The target was the gliding motility lipoprotein GldH from Bacteroidales: MKRMVSMKLRTTLLTGLTVILFAACDGRVVYDENKKVDSEKWDMNDKLFYEVDIRDTAAKYKVAVNVRNSTDYPYSNVYFFMNTILPDGSLTRRDTIECYLAYPDGTWKGKGSSKIKDNRFWIAKNVRFEQKGRYVFELYQATSDTLLKGIMDVGLHIEYQN

The starting binder was a nanobody (VHH) of 120 residues: QVQLQESGGGLVQAGGSLRLSCAASGSISDFWLVGWYRQAPGKQRELVAHSIYDVLKSYADSVKGRFTISRDNAKNTVYLQMNSLKPEDTAVYYCNAKRVGDSGERLEYWGQGTQVTVSS

Structure prediction before any mutation:
């Protein structure tokens, strides 16, 4: 865990007790952001974008997609397309991602309330990012329904591996 | 097939401004990358600015703070606003755009270029 550098306080204020706050940070997490989608009708043309700054090109990473679903979701799985746009502006091959939200017997895999389930799907492990800089991950639903019901949030999670 | 047509180049005094336009013959909303490159005589073509959708804009160090890339999807047009122009900005400026075709192929388009000349 990295130590947070102490805050520097400007001295133009009246004398008083300064409280230095220590924030506990998960040093292995590089990126974690979740975005809401229209859970009544997520249009396949409504794409999500995740901007990630990668500084260490020698490190290995693992990548997950976070999915929050309603228990009204009508299928056991969900498909996504993901494109990665590199710092040089080039586009990778489109990845098709299949996430199973339920077991074959219909039991939800996710954790949460009786109505809302949270899932994390590891989609890549032992990954190096060969370019230093800002990557844009583009993600959208790839089911047969042009207007998908029952998906509430979709996130991208990236952390160091090893 | 999309065609790109640049306009707005010309002769301007140092310290002046120009706005370049790049009109596309089709929709640009699906282009993951739009950008401007330039090539001065005897030099290699270099990136000036690019925009990844409306998410991320990047600029060459030599133009940061002076140039702004933008797009108007309703007019299928990409712009480069160039302020505080210097003689070193003299070049042919090229519009570039990239999209994924209907069959998943990567498609890249270039304009013919527009001359920008900055006099001292």
């Amino acid at each position: 865990m990295k130590r947070m550098v102490s805050m520097k306080l400007r001295t133009t204020l009246l004398t008083g007790l300064t409280v230095i706050l220590f924030a506990a940070c998960d040093g292995r997490v590089v990126y974690d952001e979740n975005k809401k989608v229209d859970s009544e009708k997520w249009d396949m043309n409504d794409k999500l974008f995740y901007e990630v700054d990668i500084r260490d090109t020698a490190a290995k990473y693992k990548v997950a997609v976070n999915v929050r679903n309603s228990t009204d979701y009508p299928y056991s799985n969900v498909y996504f397309f993901m494109n990665t746009i590199l710092p040089d502006g080039s586009l990778t091959r489109r990845d098709t991602i299949e996430c199973y939200l339920a077991y074959p017997d219909g039991t939800w895999k996710g954790k949460g309330s009786s109505k809302i389930k949270d899932n994390r799907f590891w989609i890549a492990k032992n990954v190096r990012f060969e370019q230093k800089g800002r990557y844009v991950f583009e993600l959208y639903q790839a089911t047969s329904d042009t207007l998908l019901k029952g998906i509430m949030d979709v996130g991208l999670h990236i952390e160091y591996q090893n | 097939q999309v065609q790109l047509q640049e306009s707005g180049g010309g002769l301007v005094q140092a310290g002046g401004s120009l706005r370049l336009s790049c009109a596309a013959s089709g929709s640009i909303s699906d282009f993951w990358l739009v950008g401007w490159y330039r090539q001065a005589p005897g030099k290699q073509r270099e990136l000036v600015a690019h925009s990844i959708y409306d998410v991320l804009k990047s600029y060459a160090d030599s133009v940061k703070g002076r140039f702004t890339i933008s797009r108007d999807n309703a007019k299928n047009t990409v712009y480069l606003q160039m302020n505080s122009l210097k003689p070193e900005d003299t070049a042919v400026y090229y519009c570039n755009a990239k999209r994924v075709g209907d069959s998943g192929e990567r498609l890249e388009y270039w304009g013919q270029g527009t001359q920008v000349t900055v006099s001292s």

The site on GldH spanned strands and loops. The strands presented hydrophobic Phe49, Ile85 and Val136 among charged Glu51, Arg134 and Glu138, and the loops included the stretch from Pro87 to Arg94. Both chains are numbered sequentially, without an antibody numbering scheme.

All structures came from a model, and every effect on binding was predicted from them, not measured. Each mutant was made from the best design so far, called the reference, and compared with it.

## Mutant 1: L33K

Leu33, in the binder's CDR1, rested against Gly89 of the target loop. Changing it to lysine was predicted to impair binding severely. The model could not place the mutant with confidence, so there were no new contacts to examine. A charged side chain may have been hard to accommodate so close to the loop.

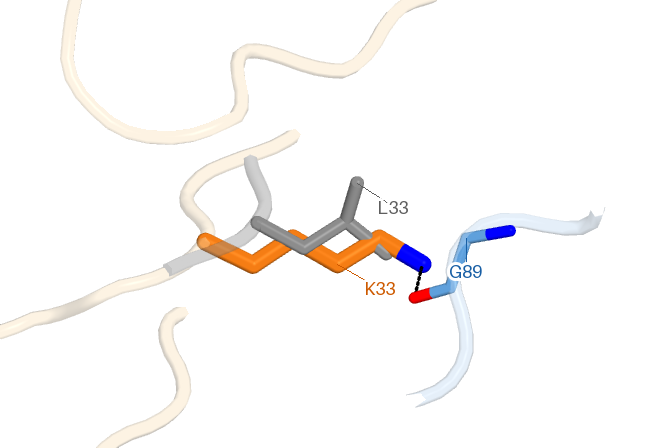
The L33K mutation near target Gly89, with the old side chain in gray, the new one in orange and the target in blue. Each close-up shows one of several predicted models, with close polar atoms joined by dashes; the text follows the consensus of the predictions, so the two can differ.

## Mutant 2: I52W

Tryptophan replaced Ile52 of CDR2, which lay against target Ile85 and Val136. The mutant was expected to be a far weaker binder, and no reliable complex emerged. Although tryptophan is also hydrophobic, its large, rigid ring system probably did not fit the space over these two residues.

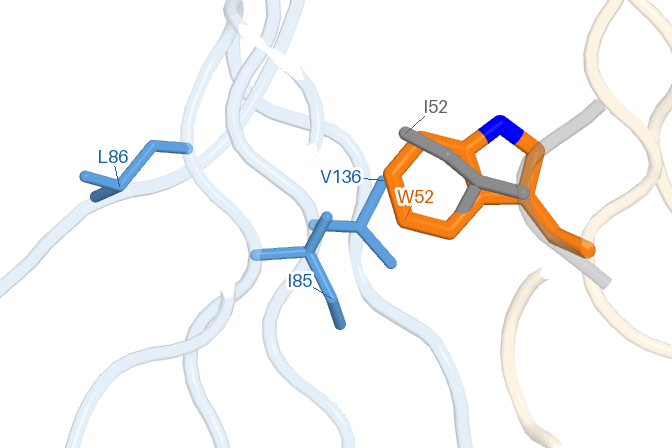
The I52W mutation with target Ile85, Leu86 and Val136.

## Mutant 3: W32Y

Trp32 of CDR1 touched target Ile85 and Leu91 and formed a hydrogen bond to the backbone of Gly89. With tyrosine in its place, the predicted effect was about neutral, and the starting design remained the reference. Tyr32 kept both hydrophobic contacts but lacked the hydrogen bond, which suggested that the bond was dispensable.

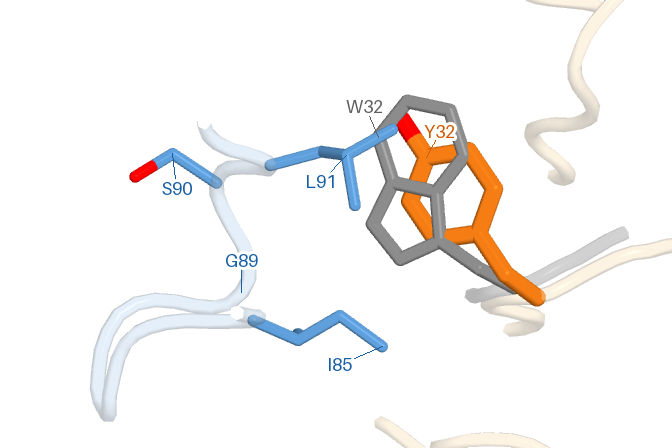
The W32Y mutation beside target Ile85, Gly89, Ser90 and Leu91.

## Mutant 4: K57S

Lys57 of CDR2, which had no persistent contact with GldH, was changed to serine. By the model, this mutant was more likely to bind, and it became the reference. Ser57 made no lasting contact either, so the contacts did not explain the gain. Removing a positive charge or altering the shape of CDR2 might have helped indirectly.

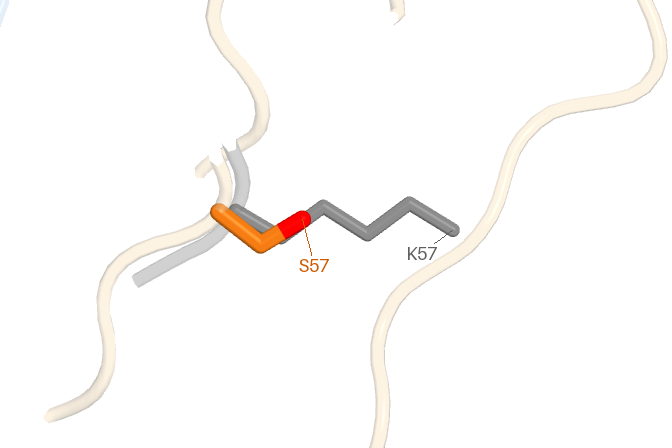
The K57S mutation, with no target residue near enough to be drawn.

## Mutant 5: R106E

In the new reference, Arg106 of CDR3 formed hydrogen bonds to the backbone of target Leu91 and Thr92. Reversing its charge with glutamate had a strongly negative predicted effect and left the binder's position uncertain. Arginine can donate hydrogen bonds to backbone carbonyls, whereas a charged glutamate cannot, so the mutation may have loosened the hold of CDR3 on the loop.

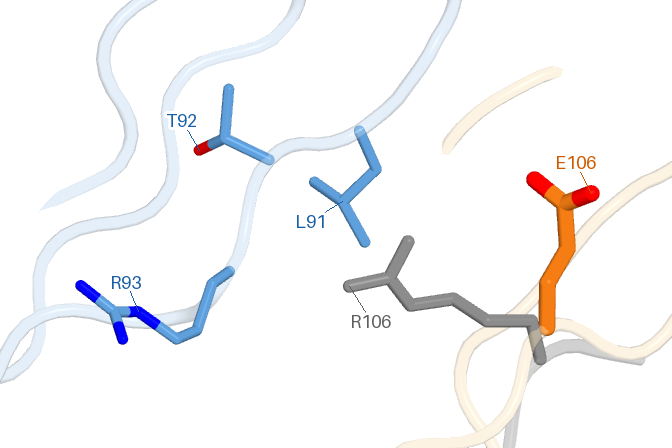
The R106E mutant laid onto the reference pose, with target Leu91, Thr92 and Arg93.

## Mutant 6: I52E

Binder Ile52, still against target Ile85 and Val136, was changed to glutamate. The model rated this mutant far less likely to bind and found no convincing way to dock it. Burying a carboxylate against hydrophobic side chains costs hydration and offers little in return. Taken with I52W, the result suggested that this position needed both nonpolar character and moderate size.

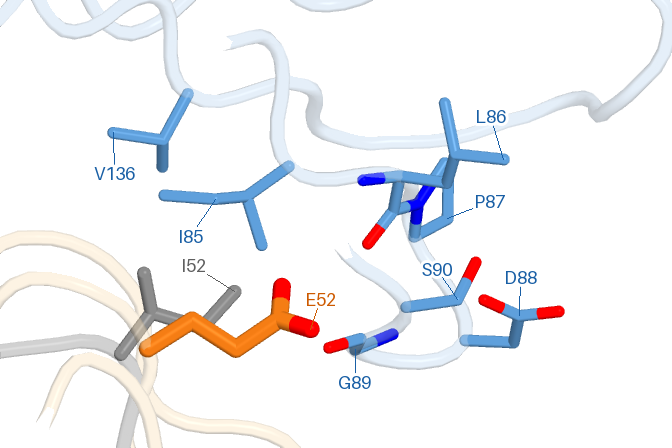
The I52E mutant laid onto the reference pose, with target Ile85 through Ser90 and Val136.

## Mutant 7: L56E

Glutamate was substituted for Leu56 of CDR2, which leaned on target Arg134 and Val136. The modelled interface deteriorated. Glu56 kept both contacts and formed a salt bridge with Arg134, but it also sat close to the target's Glu51. Repulsion between the two acids, along with the loss of a hydrophobic side chain, plausibly outweighed the new attraction.

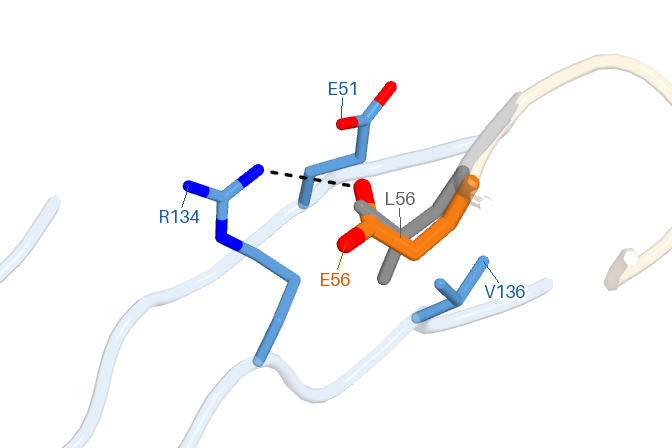
The L56E mutation among target Glu51, Arg134 and Val136.

## Mutant 8: V55I

Val55 of CDR2 contacted target Phe49, Glu51 and Val136. Enlarging it to isoleucine left predicted binding essentially unchanged, so valine stayed. Ile55 touched only Phe49. The contact with that ring may have been the one that counted, and either branched side chain could supply it.

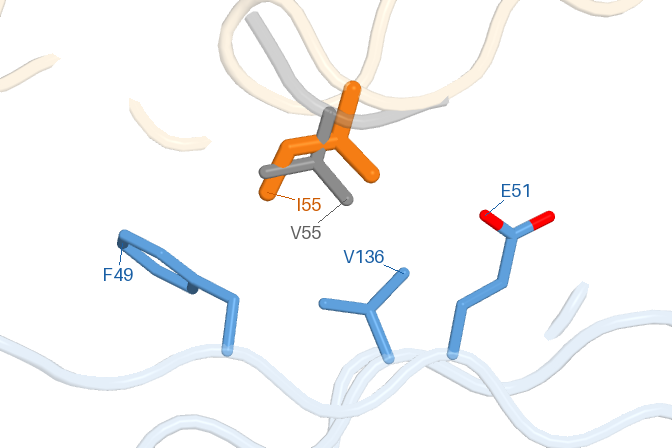
The V55I mutation with target Phe49, Glu51 and Val136.

## Mutant 9: Y53N

Tyr53 of CDR2 lay against target Phe49, Ile85 and Glu138 and was hydrogen-bonded to Glu138. Replacing it with asparagine was predicted to impair binding greatly, and the model settled on no dependable arrangement. Asparagine can donate a hydrogen bond, but it probably lacked the reach and broad surface of the tyrosine.

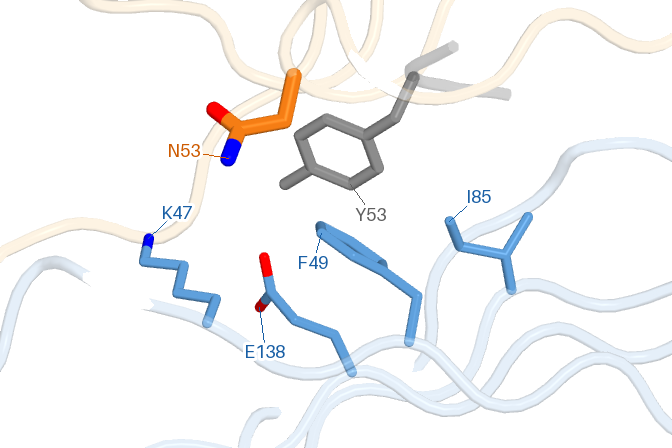
The Y53N mutation near target Lys47, Phe49, Ile85 and Glu138.

## Mutant 10: Y53F

Phenylalanine at binder position 53 preserved the ring that had met target Phe49 and Ile85, removing only the hydroxyl. This mutant was expected to be a much weaker binder, and it could not be positioned reliably. Such a large response to a small change pointed to the hydrogen bond with target Glu138 as an important part of the tyrosine's role.

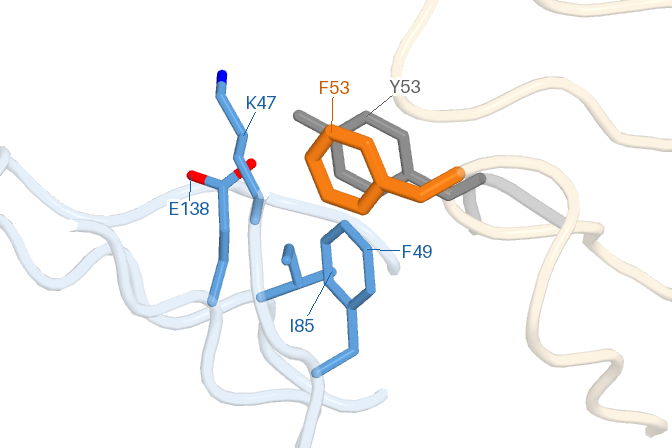
The Y53F mutation near target Lys47, Phe49, Ile85 and Glu138.

## Mutant 11: S58N

Ser58 of CDR2, which made no consistent contact with the target, was changed to asparagine. The predicted effect was positive, and S58N joined K57S in the reference. Asn58 only grazed target Pro87 and Arg134. Its longer polar side chain may have reached toward the arginine, although such faint contacts were thin evidence for a mechanism.

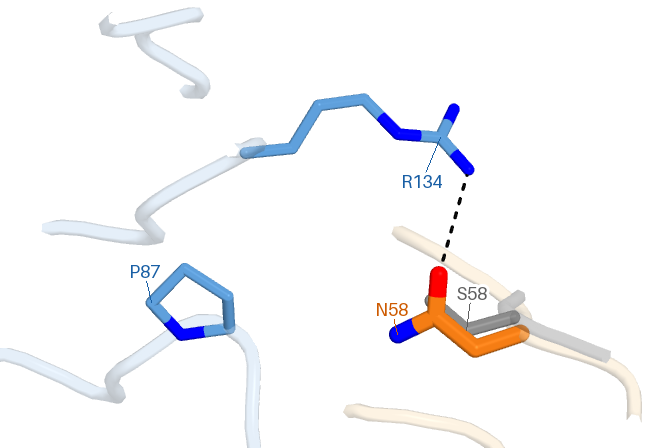
The S58N mutation with target Pro87 and Arg134.

## Mutant 12: W32V

Valine replaced binder Trp32, which still touched target Ile85 and Leu91 and bonded to the Gly89 backbone. The modelled interface improved greatly, making W32V/K57S/S58N the reference.

Val32 kept the Ile85 and Leu91 contacts without the hydrogen bond, and the nanobody shifted on the target. Binder Leu33 moved from Gly89 to Ile85, while framework Tyr37 gained hydrogen bonds to the backbone of target Asp88 and Gly89. In exchange, binder Val55 lost contact with target Val136, and binder Leu56 with target Arg134. Since tyrosine had made little difference here, the likely explanation was that a much smaller hydrophobic residue let the whole binder settle into a better fit.

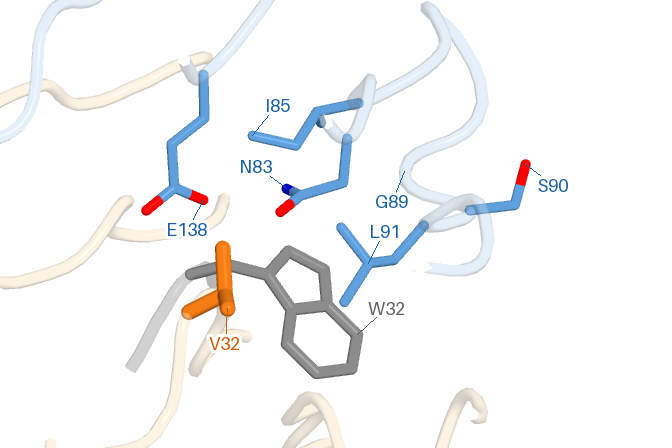
The W32V mutation with target Asn83, Ile85, Gly89, Ser90, Leu91 and Glu138.

## Mutant 13: L33F

Binder Leu33, now against target Ile85, was changed to phenylalanine. By the model, the mutant was about as likely to bind as the reference, and leucine was retained.

Phe33 reached both Ile85 and Gly89. Binder Tyr53 gained a hydrogen bond to target Lys47, and binder Leu56 met target Val136. However, binder Val32 lost its contact with Ile85, and binder Tyr37 and His50 lost theirs with Gly89. The gains and losses appeared to cancel.

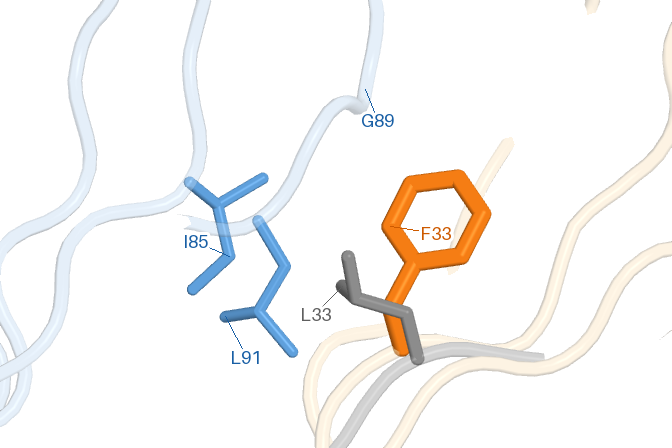
The L33F mutation beside target Ile85, Gly89 and Leu91.

## Mutant 14: Y53I

In the shifted pose, binder Tyr53 touched target Lys47, Phe49 and Glu138 and still bonded to Glu138. Substituting isoleucine had a large negative predicted effect.

Ile53 contacted only Phe49. Binder Val32 picked up a contact with Glu138, but binder Val55 came away from Phe49, and binder Tyr37 and His50 from target Gly89. As with phenylalanine, a hydrophobic side chain with no hydrogen-bond donor seemed insufficient.

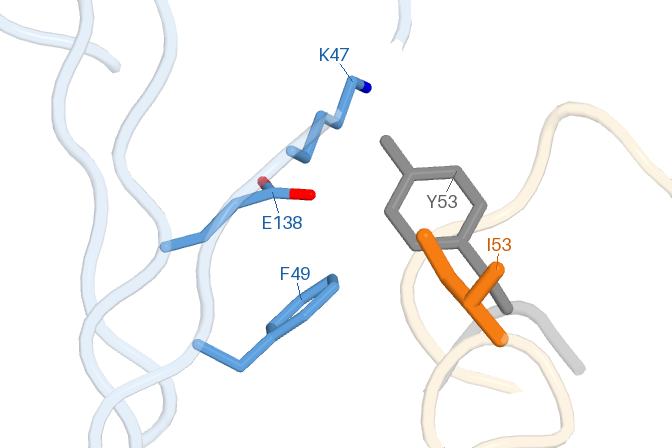
The Y53I mutation with target Lys47, Phe49 and Glu138.

## Mutant 15: Y53N in the current reference

Asparagine again replaced binder Tyr53, the partner of target Lys47, Phe49 and Glu138, this time with W32V and S58N present. The mutant was expected to be a weaker binder, though the drop was smaller than in mutant 9.

Asn53 touched Phe49 and kept a hydrogen bond to Glu138, while binder Ile52 lost its contacts with target Phe49 and Ile85. The bond may have limited the damage, but the ring apparently mattered too, perhaps by supporting the packing next to it.

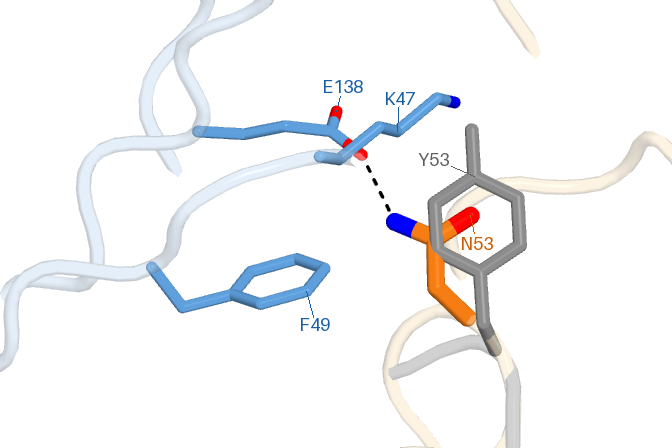
The Y53N mutation with target Lys47, Phe49 and Glu138.

## Mutant 16: L33H

Histidine replaced binder Leu33, which rested on target Ile85. The mutation was predicted to impair binding and was not kept.

His33 touched target Gly89 instead of Ile85. As in L33F, binder Tyr53 bonded to target Lys47 and binder Leu56 met target Val136, while binder Tyr37 and His50 lost Gly89. Tyr53 also stopped packing against target Glu138. Because phenylalanine was tolerated and histidine and lysine were not, position 33 probably favored a nonpolar side chain.

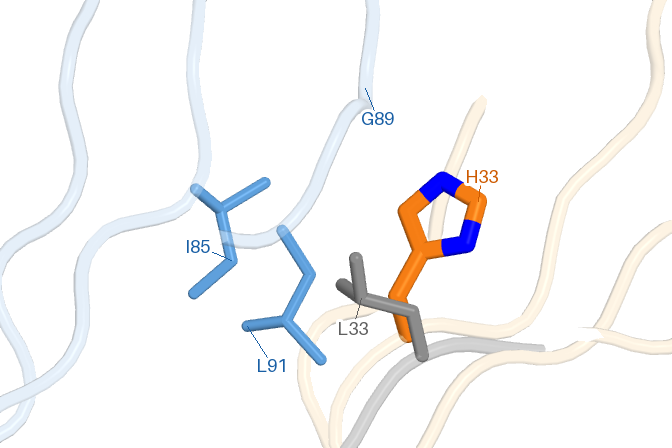
The L33H mutation beside target Ile85, Gly89 and Leu91.

## The resulting design and the target's preferences

The best design was W32V/K57S/S58N, which had a confidently modelled interface and was expected to be a far stronger binder than the start. Its sequence was: QVQLQESGGGLVQAGGSLRLSCAASGSISDFVLVGWYRQAPGKQRELVAHSIYDVLSNYADSVKGRFTISRDNAKNTVYLQMNSLKPEDTAVYYCNAKRVGDSGERLEYWGQGTQVTVSS

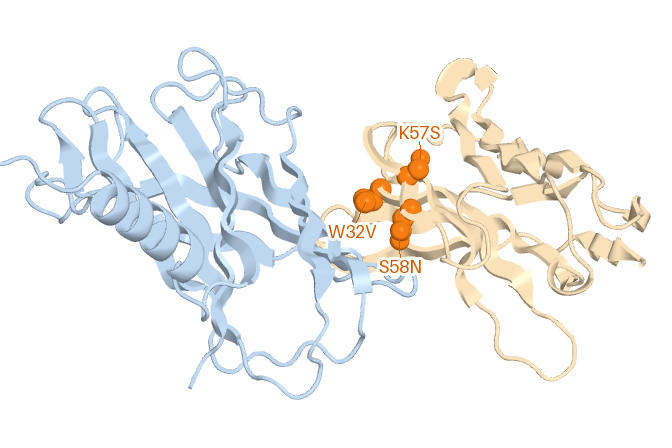
The final complex, with GldH in pale blue, the nanobody in pale orange and the side chains of W32V/K57S/S58N as orange spheres.

In this model, hydrophobic residues of CDR1 and CDR2 covered the target's nonpolar patch. Binder Val32 and Leu33 met Ile85, Val32 also met Leu91, and binder Ile52 spanned Phe49, Ile85 and Val136. Binder Val55 and Leu56 joined it on Phe49. The predictions favored a small branched side chain at 32, leucine or phenylalanine at 33, isoleucine at 52, valine or isoleucine at 55, and leucine over glutamate at 56. At 53 they favored tyrosine, which offered both a ring for target Phe49 and a hydroxyl for target Glu138.

Polar contacts completed the interface. The predictions favored serine at 57 and asparagine at 58, and in the final model both were hydrogen-bonded to target Arg134, Ser57 through its backbone. Along the target loop, binder Tyr37 bonded to the backbone of Asp88 and Gly89, and binder Lys98 to that of Gly89. The backbone of binder Asp102 and Gly104 bonded to target Arg94, and binder Arg106 lay against Leu91. Of these loop partners, only Arg106 was tested.

The changes to avoid, according to the predictions, were lysine or histidine at 33, bulk or negative charge at 52, glutamate at 56 or 106, and the loss of either the ring or the hydroxyl at 53.